# A minibinder for a bacterial HPt domain

The target was a bacterial protein containing an HPt (histidine phosphotransfer) domain. Its binding site lay across several helices, with a nonpolar patch bordered by acidic side chains and a serine-rich stretch. Structures were computed, and every verdict on binding came from a predicted interface score rather than a measurement.

Target sequence: MEWVDRKVLQQLAEDIGPDMLPVVIAVFIEEVGEQLSQLRPLYEQGEWEALARVAHSMKSSCGSYGAMTSYQQVMALEMASKQADVAEAERQLQLLEASLPQVLAFLTDYQ

Starting binder, 65 residues: RRLSEAEAIKIVAVLAKGQPKAFRRFLRWVENGVTDAGDEDPAASDDEDFLYQFFKRQYRRLLRQ

Backbone model:
């Protein structure tokens, strides 16, 4: 399974210079790791607006680095949170908790 | 390897491709000394504001690397 679109990473390396790609990847890992850690507590507290805002913010990161499966999952989580659809929000959160560590592991080894 | 401010701005410019309004807000924020004083834009859409905040975070994280 391809967790990150290598063509997006290759284009990013070309645009910023390949020496910068490891730095940019490190920034992504730090940001998404912090955002992922916020999701479960917000869900459990019923903070639907805050959960939607974090999920919305994560779309920018996922899209910029080619993590398209995670992009779809955070988009679905955002939508479920806006609707206070508890069952769907938990379903998408469980998917993200399974997928995002794989995305981060892929990026850690890509360098 | 530490990035210069110019290098960080260049990286953010690549990330902001196609998002000129949010990128201009980001540049003004850098020019004002990375201060949040007077940072509100009530005319900005929710998406523009999210992108602006995203660019600020990338800039700060890049300079910490």
């Amino acid at each position: 399974m391809e967790w990150v679109d290598r063509k997006v990473l290759q284009q990013l390396a070309e645009d910023i210079g390949p020496d910068m790609l490891p730095v940019v990847i490190a920034v992504f890992i730090e940001e998404v790791g912090e955002q992922l850690s916020q999701l479960r507590p917000l869900y459990e507290q019923g903070e639907w607006e805050a959960l939607a805002r974090v999920a919305h913010s994560m779309k920018s990161s996922c899209g910029s680095y080619g993590a398209m499966t995670s992009y779809q999952q955070v988009m679905a989580l955002e939508m479920a949170s806006k609707q206070a659809d508890v069952a769907e929000a938990e379903r998408q959160l469980q998917l993200l908790e399974a997928s995002l560590p794989q995305v981060l592991a892929f990026l850690t080894d890509y360098q | 390897r530490r990035l210069s401010e110019a290098e960080a701005i260049k990286i953010v410019a690549v990330l902001a491709k196609g998002q000129p309004k949010a990128f201009r807000r980001f540049l003004r924020w850098v020019e004002n000394g990375v201060t949040d004083a007077g940072d509100e834009d009530p005319a900005a859409s929710d998406d523009e504001d999210f992108l602006y905040q995203f660019f600020k975070r990338q800039y700060r994280r890049l300079l910490r690397q």

Each mutant was made from, and compared with, the incumbent, the best design up to that point. Swaps always name binder residues, and the partners they touch belong to the target.

## The acidic edge and the nonpolar patch

The first mutant was K10Y+F50L+Q58E+R61Q. Binder Lys10 had no lasting partner, Phe50 lay against Arg53 and His56, Gln58 hydrogen-bonded to Glu31, and Arg61 covered Val27 and formed salt bridges with Glu30, Glu31 and Glu34. The calculation strongly disfavored the mutant and could not place it reliably. Removing a positive charge and adding a negative one beside these glutamates probably hurt.

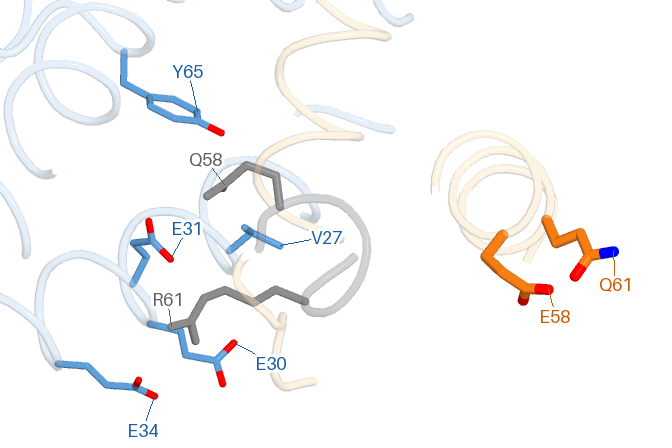
R61Q and Q58E overlaid on the earlier pose near target Glu30, Glu31 and Glu34, with old side chains gray, new ones orange and target residues blue. Throughout, dashed lines are the polar contacts of just the one model drawn; only those that persist from model to model count as bonds in the text.

In L15F+K17R+A43D+F55L, binder Leu15 had only grazed Leu12, Ser64 and Tyr65, and the other three had no regular contacts. This mutant ranked higher and became the incumbent. Phe15 settled against target Val24, Ser64 and Tyr65, and Arg17 formed a salt bridge with Asp15, while Asp43 and Leu55 stayed unengaged. The ring plausibly filled space that leucine had left empty, though the salt bridge could share the credit.

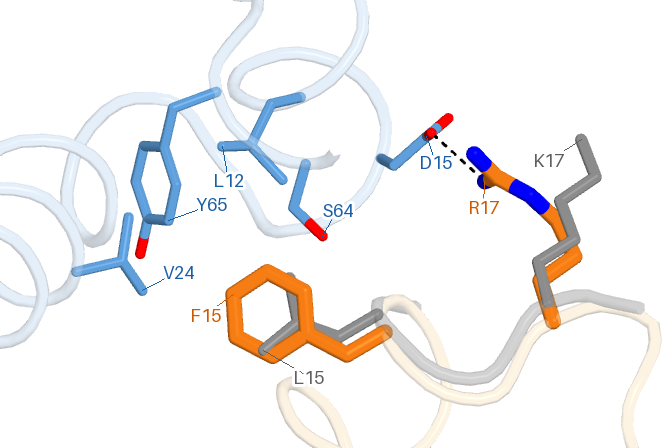
L15F and K17R with target Asp15, Val24, Ser64 and Tyr65.

F15I+R17E+F50V+F54Y altered both new contacts, along with binder Phe50 on Arg53 and His56 and Phe54 on Ser60 and Ser61. It was a much poorer predicted binder, with no dependable pose. Glu17 would be expected to repel target Asp15, and the smaller residues at 15 and 50 would cover less surface.

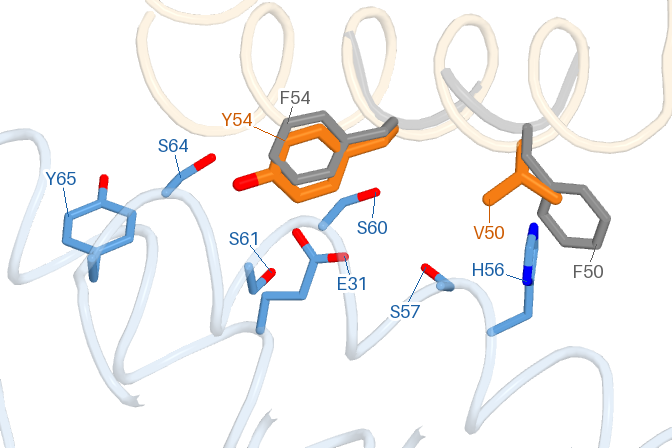
F54Y and F50V near target His56, Ser60 and Ser61.

## Helix 1 and the binder's tail

I11L+V14K+F15Y changed the nonpolar face of helix 1, where Ile11 touched target Ile16, Met20 and Val24, Val14 touched Asp15 and Ile16, and Phe15 touched Val24, Ser64 and Tyr65. The mutant ranked far lower, and its position was uncertain. A charge and a hydroxyl may have been awkward to bury here.

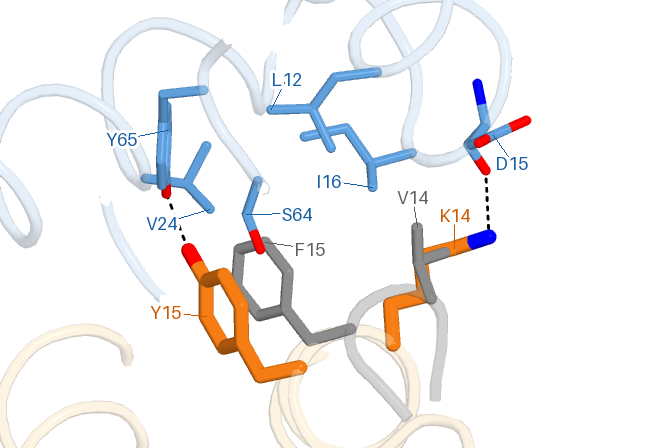
F15Y and V14K near target Asp15, Ile16, Val24 and Tyr65.

Next came R1K+V14L+L62N+Q65R. Binder Arg1 had brushed Met20, Val14 sat on Asp15 and Ile16, Leu62 on Val27, and Gln65 lay over Val23 and Val27 while hydrogen-bonding to Glu30. The swaps were predicted to diminish binding sharply, and no clear pose emerged. Polar Asn62 seemed a poor cover for target Val27.

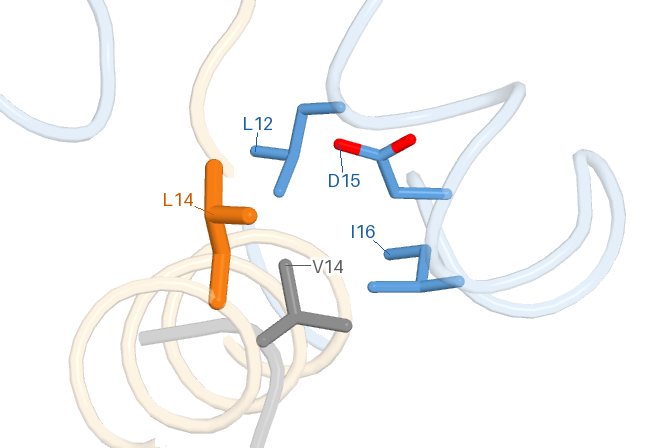
V14L overlaid on the earlier pose beside target Leu12, Asp15 and Ile16.

V14G+F15Y+R17Y+Q65F replaced the helix 1 residues facing target Asp15, Ile16, Val24 and Tyr65, plus the glutamine bonded to Glu30. It fell far below the incumbent, without a trustworthy placement. Glycine offers no side chain for packing and tends to loosen helices, and Tyr17 could not form a salt bridge.

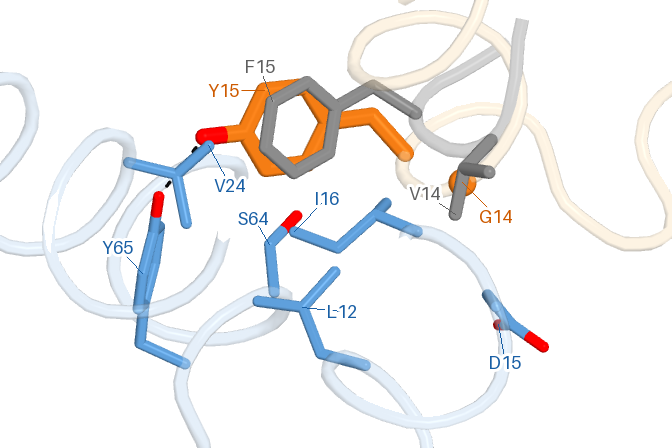
F15Y and V14G near target Asp15, Ile16, Val24 and Tyr65.

With R1K+I11V+R57F, the affected contacts were binder Arg1's light touch on Met20, Ile11's packing on Ile16, Met20 and Val24, and Arg57's salt bridge to Glu31. The mutant was heavily disfavored by the calculation, which left its pose unresolved. Shorter reach at 11 and lost charge at 57 were both plausible causes.

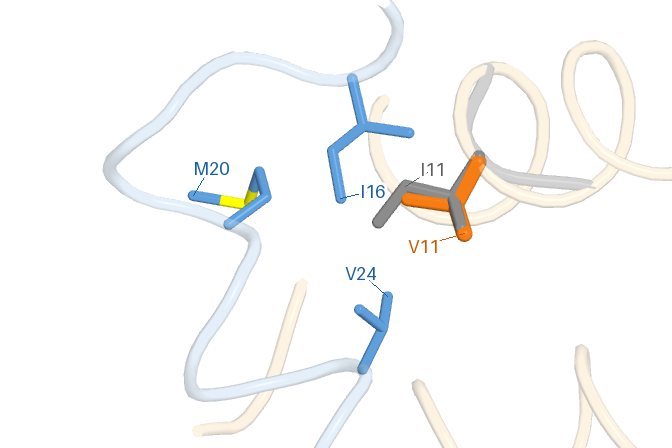
I11V overlaid on the earlier pose beside target Ile16, Met20 and Val24.

Q19W+E48D+Q65L combined two positions lacking steady partners with binder Gln65, which met Val23, Val27 and Glu30. Predicted binding dropped steeply, and no reliable complex was found. Leucine could not keep the hydrogen bond to target Glu30, but contacts offered little explanation beyond that.

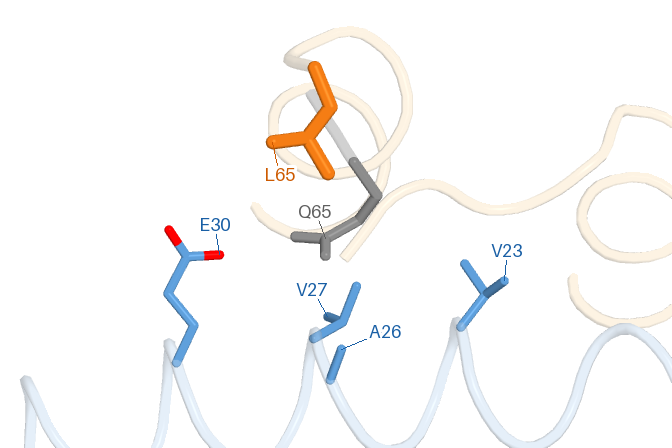
Q65L overlaid on the earlier pose near target Val23, Val27 and Glu30.

## Helix 3, from His56 to Val27 on the target

In D47Y+F54Y+R61D, binder Asp47 had skimmed His56, Phe54 rested on Ser60 and Ser61, and Arg61 lay on Val27 among the glutamates. The mutant ranked far lower and could not be positioned with confidence. Reversing the charge at 61 probably turned attraction into repulsion.

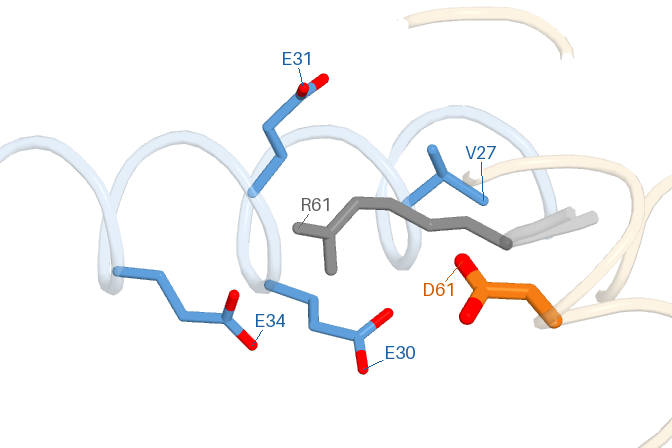
R61D overlaid on the earlier pose near target Val27, Glu30, Glu31 and Glu34.

V14P+L62F+Q65M changed binder Val14, on Asp15 and Ile16, Leu62, on Val27, and Gln65, on Val23, Val27 and Glu30. The result was a far poorer predicted binder of uncertain orientation. Proline may have distorted helix 1, and methionine lacked glutamine's hydrogen-bonding amide.

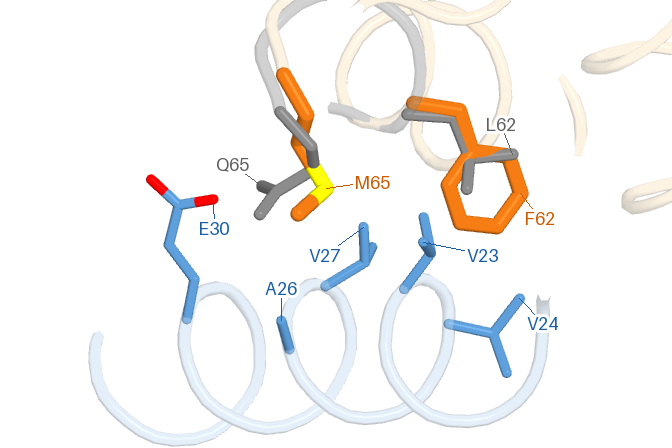
Q65M and L62F near target Val23, Val27 and Glu30.

Before L3F+F50A+Q58L+Q65L, binder Leu3 touched Met20 and Val23, Phe50 touched Arg53 and His56, and Gln58 and Gln65 bonded to Glu31 and Glu30, respectively. The calculation disfavored this mutant by a wide margin. Phe3 kept the old partners, and Ala50 retained His56 and gained a backbone hydrogen bond to Ser60. However, neither leucine engaged the target firmly, and binder Ile11 and Leu62 lost packing, suggesting that the glutamines had helped seat the binder.

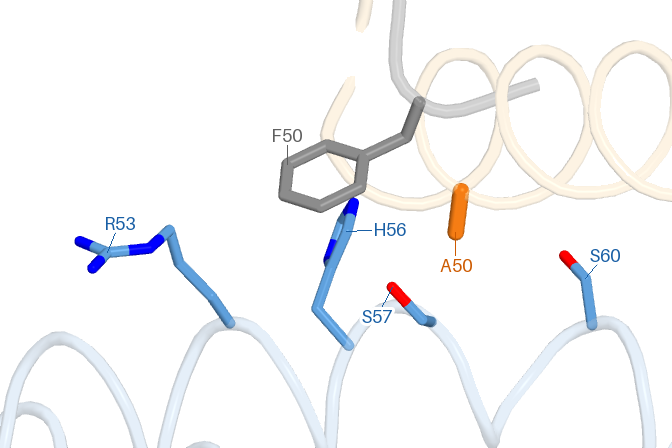
F50A with target Arg53, His56 and Ser60.

Q19F+E48D+Q58L involved just one residue with a steady contact, binder Gln58, bonded to Glu31. It ranked well below the incumbent. Phe19 and Asp48 found no partners, Leu58 merely brushed target Val27, and binder Phe54 left Ser60 and Ser61. The missing hydrogen bond was the likeliest cause, though it was not isolated.

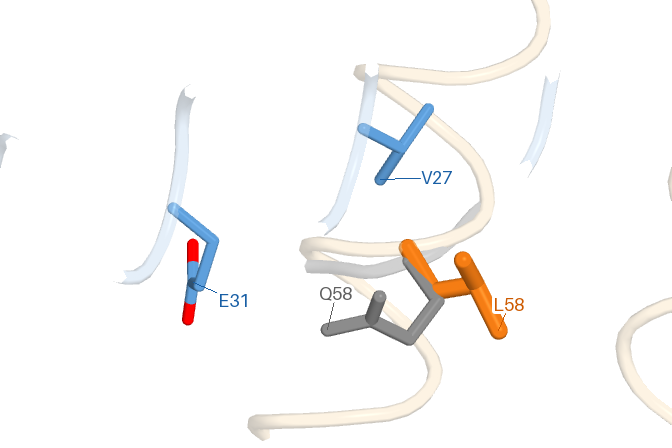
Q58L beside target Val27 and Glu31.

G18P+F50A+L51N replaced binder Phe50, on Arg53 and His56, and two residues without regular contacts. These swaps were predicted to boost binding greatly, and the mutant became the incumbent. Asn51 hydrogen-bonded to target His56, against which Ala50 and binder Asp47 also packed. Removing the ring perhaps made room for this polar fit, while Pro18, which made no steady contact, may have stiffened its loop. F50A had also appeared in a lower-ranked mutant, so it was no guarantee of a gain.

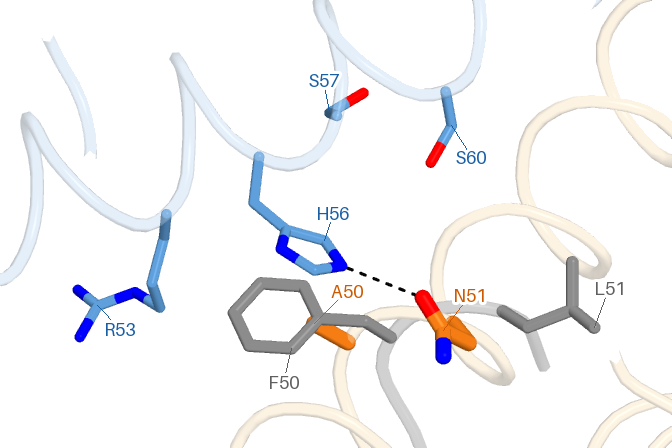
F50A and L51N with target Arg53, His56, Ser57 and Ser60.

## The aromatic contacts and Arg61 of the binder

I11Y+F15R+F54S+R61Q reached across the interface. Binder Ile11 had covered Ile16, Met20 and Val24, Phe15 met Leu12, Val24, Ser64 and Tyr65, Phe54 met Ser60 and Ser61, and Arg61 paired with the glutamates. The mutant ranked far lower. Tyr11 hydrogen-bonded to target Tyr65, and Arg15 to Ser60 and Ser64, but Ser54 scarcely reached the target and Gln61 formed no salt bridges. The new hydrogen bonds apparently could not repay the lost packing and charge pairing.

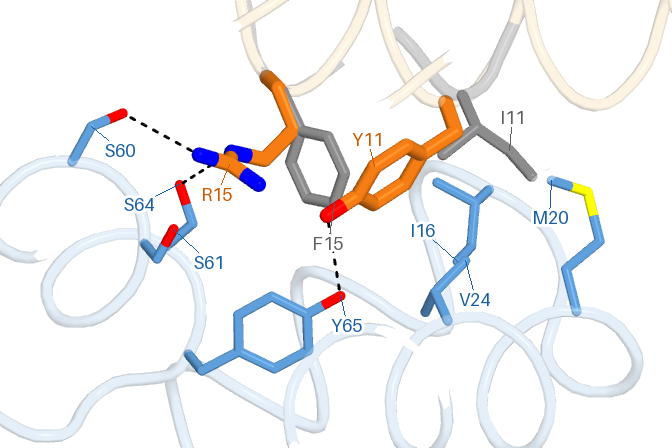
F15R and I11Y with target Ile16, Val24, Ser60, Ser64 and Tyr65.

In K10R+R61Q+R64L, only binder Arg61 had steady partners, namely Val27, Glu30, Glu31 and Glu34. The mutant was a poorer predicted binder. Arg10 gained a hydrogen bond to the backbone of target Ile16, Leu64 remained free, and Gln61 kept only Val27. This pointed to the lost salt bridges as the main cost.

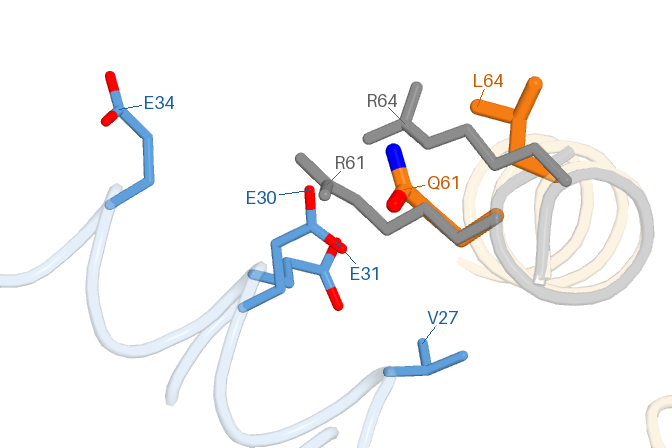
R61Q and R64L near target Val27, Glu30, Glu31 and Glu34.

R1K+F15Y+R17K+N51D made conservative changes to binder Arg1, grazing Asp19 and Met20, Phe15, on Leu12, Val24, Ser64 and Tyr65, Arg17, paired with Asp15, and Asn51, bonded to His56. It was strongly disfavored by the calculation. Lys17 and Asp51 preserved their polar links, but Tyr15 hydrogen-bonded to target Tyr65 and lost Leu12 and Val24. Its hydroxyl may have drawn the ring off the nonpolar patch.

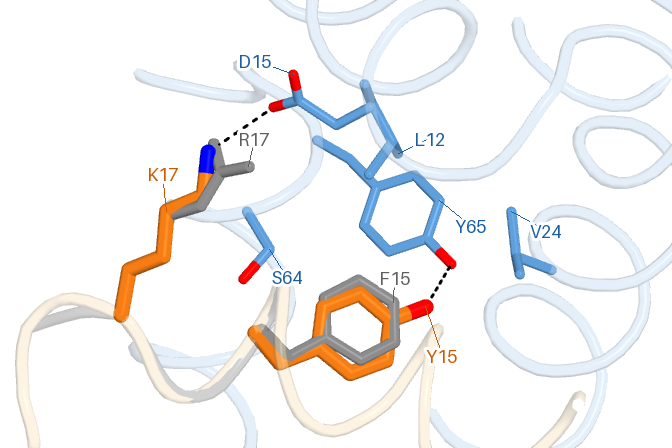
F15Y and R17K with target Leu12, Asp15, Val24 and Tyr65.

L3F+F15Y+R61H+R64K changed binder Leu3, on Met20 and Val23, Phe15, in its usual site, Arg61, among the glutamates, and the unengaged Arg64. Predicted binding was greatly diminished, with no convincing pose. Histidine, shorter and mostly neutral, was unlikely to replace arginine's salt bridges, and Tyr15 may have added to the cost.

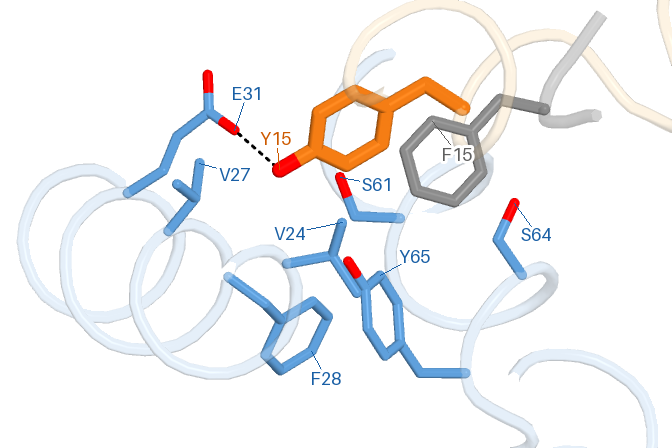
F15Y near target Val24, Ser64 and Tyr65.

## What the target wants from a binder

The best design carried L15F+K17R+A43D+F55L and G18P+F50A+L51N. It ranked far above the start, with a confidently predicted interface.

Final binder: RRLSEAEAIKIVAVFARPQPKAFRRFLRWVENGVTDAGDEDPDASDDEDANYQFLKRQYRRLLRQ

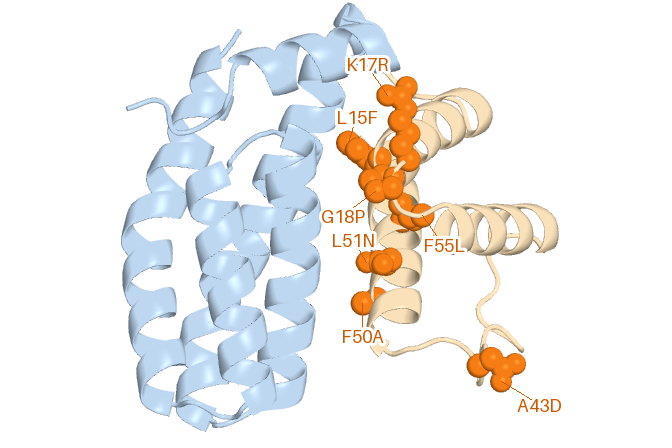
The final complex, with the target pale blue, the binder pale orange and side chains that differ from the start as orange spheres.

No swap was tested alone, so these lessons remain inferences. The predictions favored nonpolar binder residues over the target's nonpolar patch: Leu3, Ile11, Val14, Leu62 and Phe15, whose ring lay between Val24 and Tyr65. They also favored keeping Phe54 against the target's serines, and a small Ala50 with hydrogen-bonding Asn51 at His56.

For the target's acidic residues, the predictions favored positive charges and hydrogen-bond donors: binder Arg17 at Asp15, Arg57 and Gln58 at Glu31, Gln65 at Glu30, and Arg61 across the glutamate cluster. They disfavored mutants that put tyrosine at binder position 15, removed the positive charge at 61, or traded the glutamines at 58 and 65 for nonpolar side chains.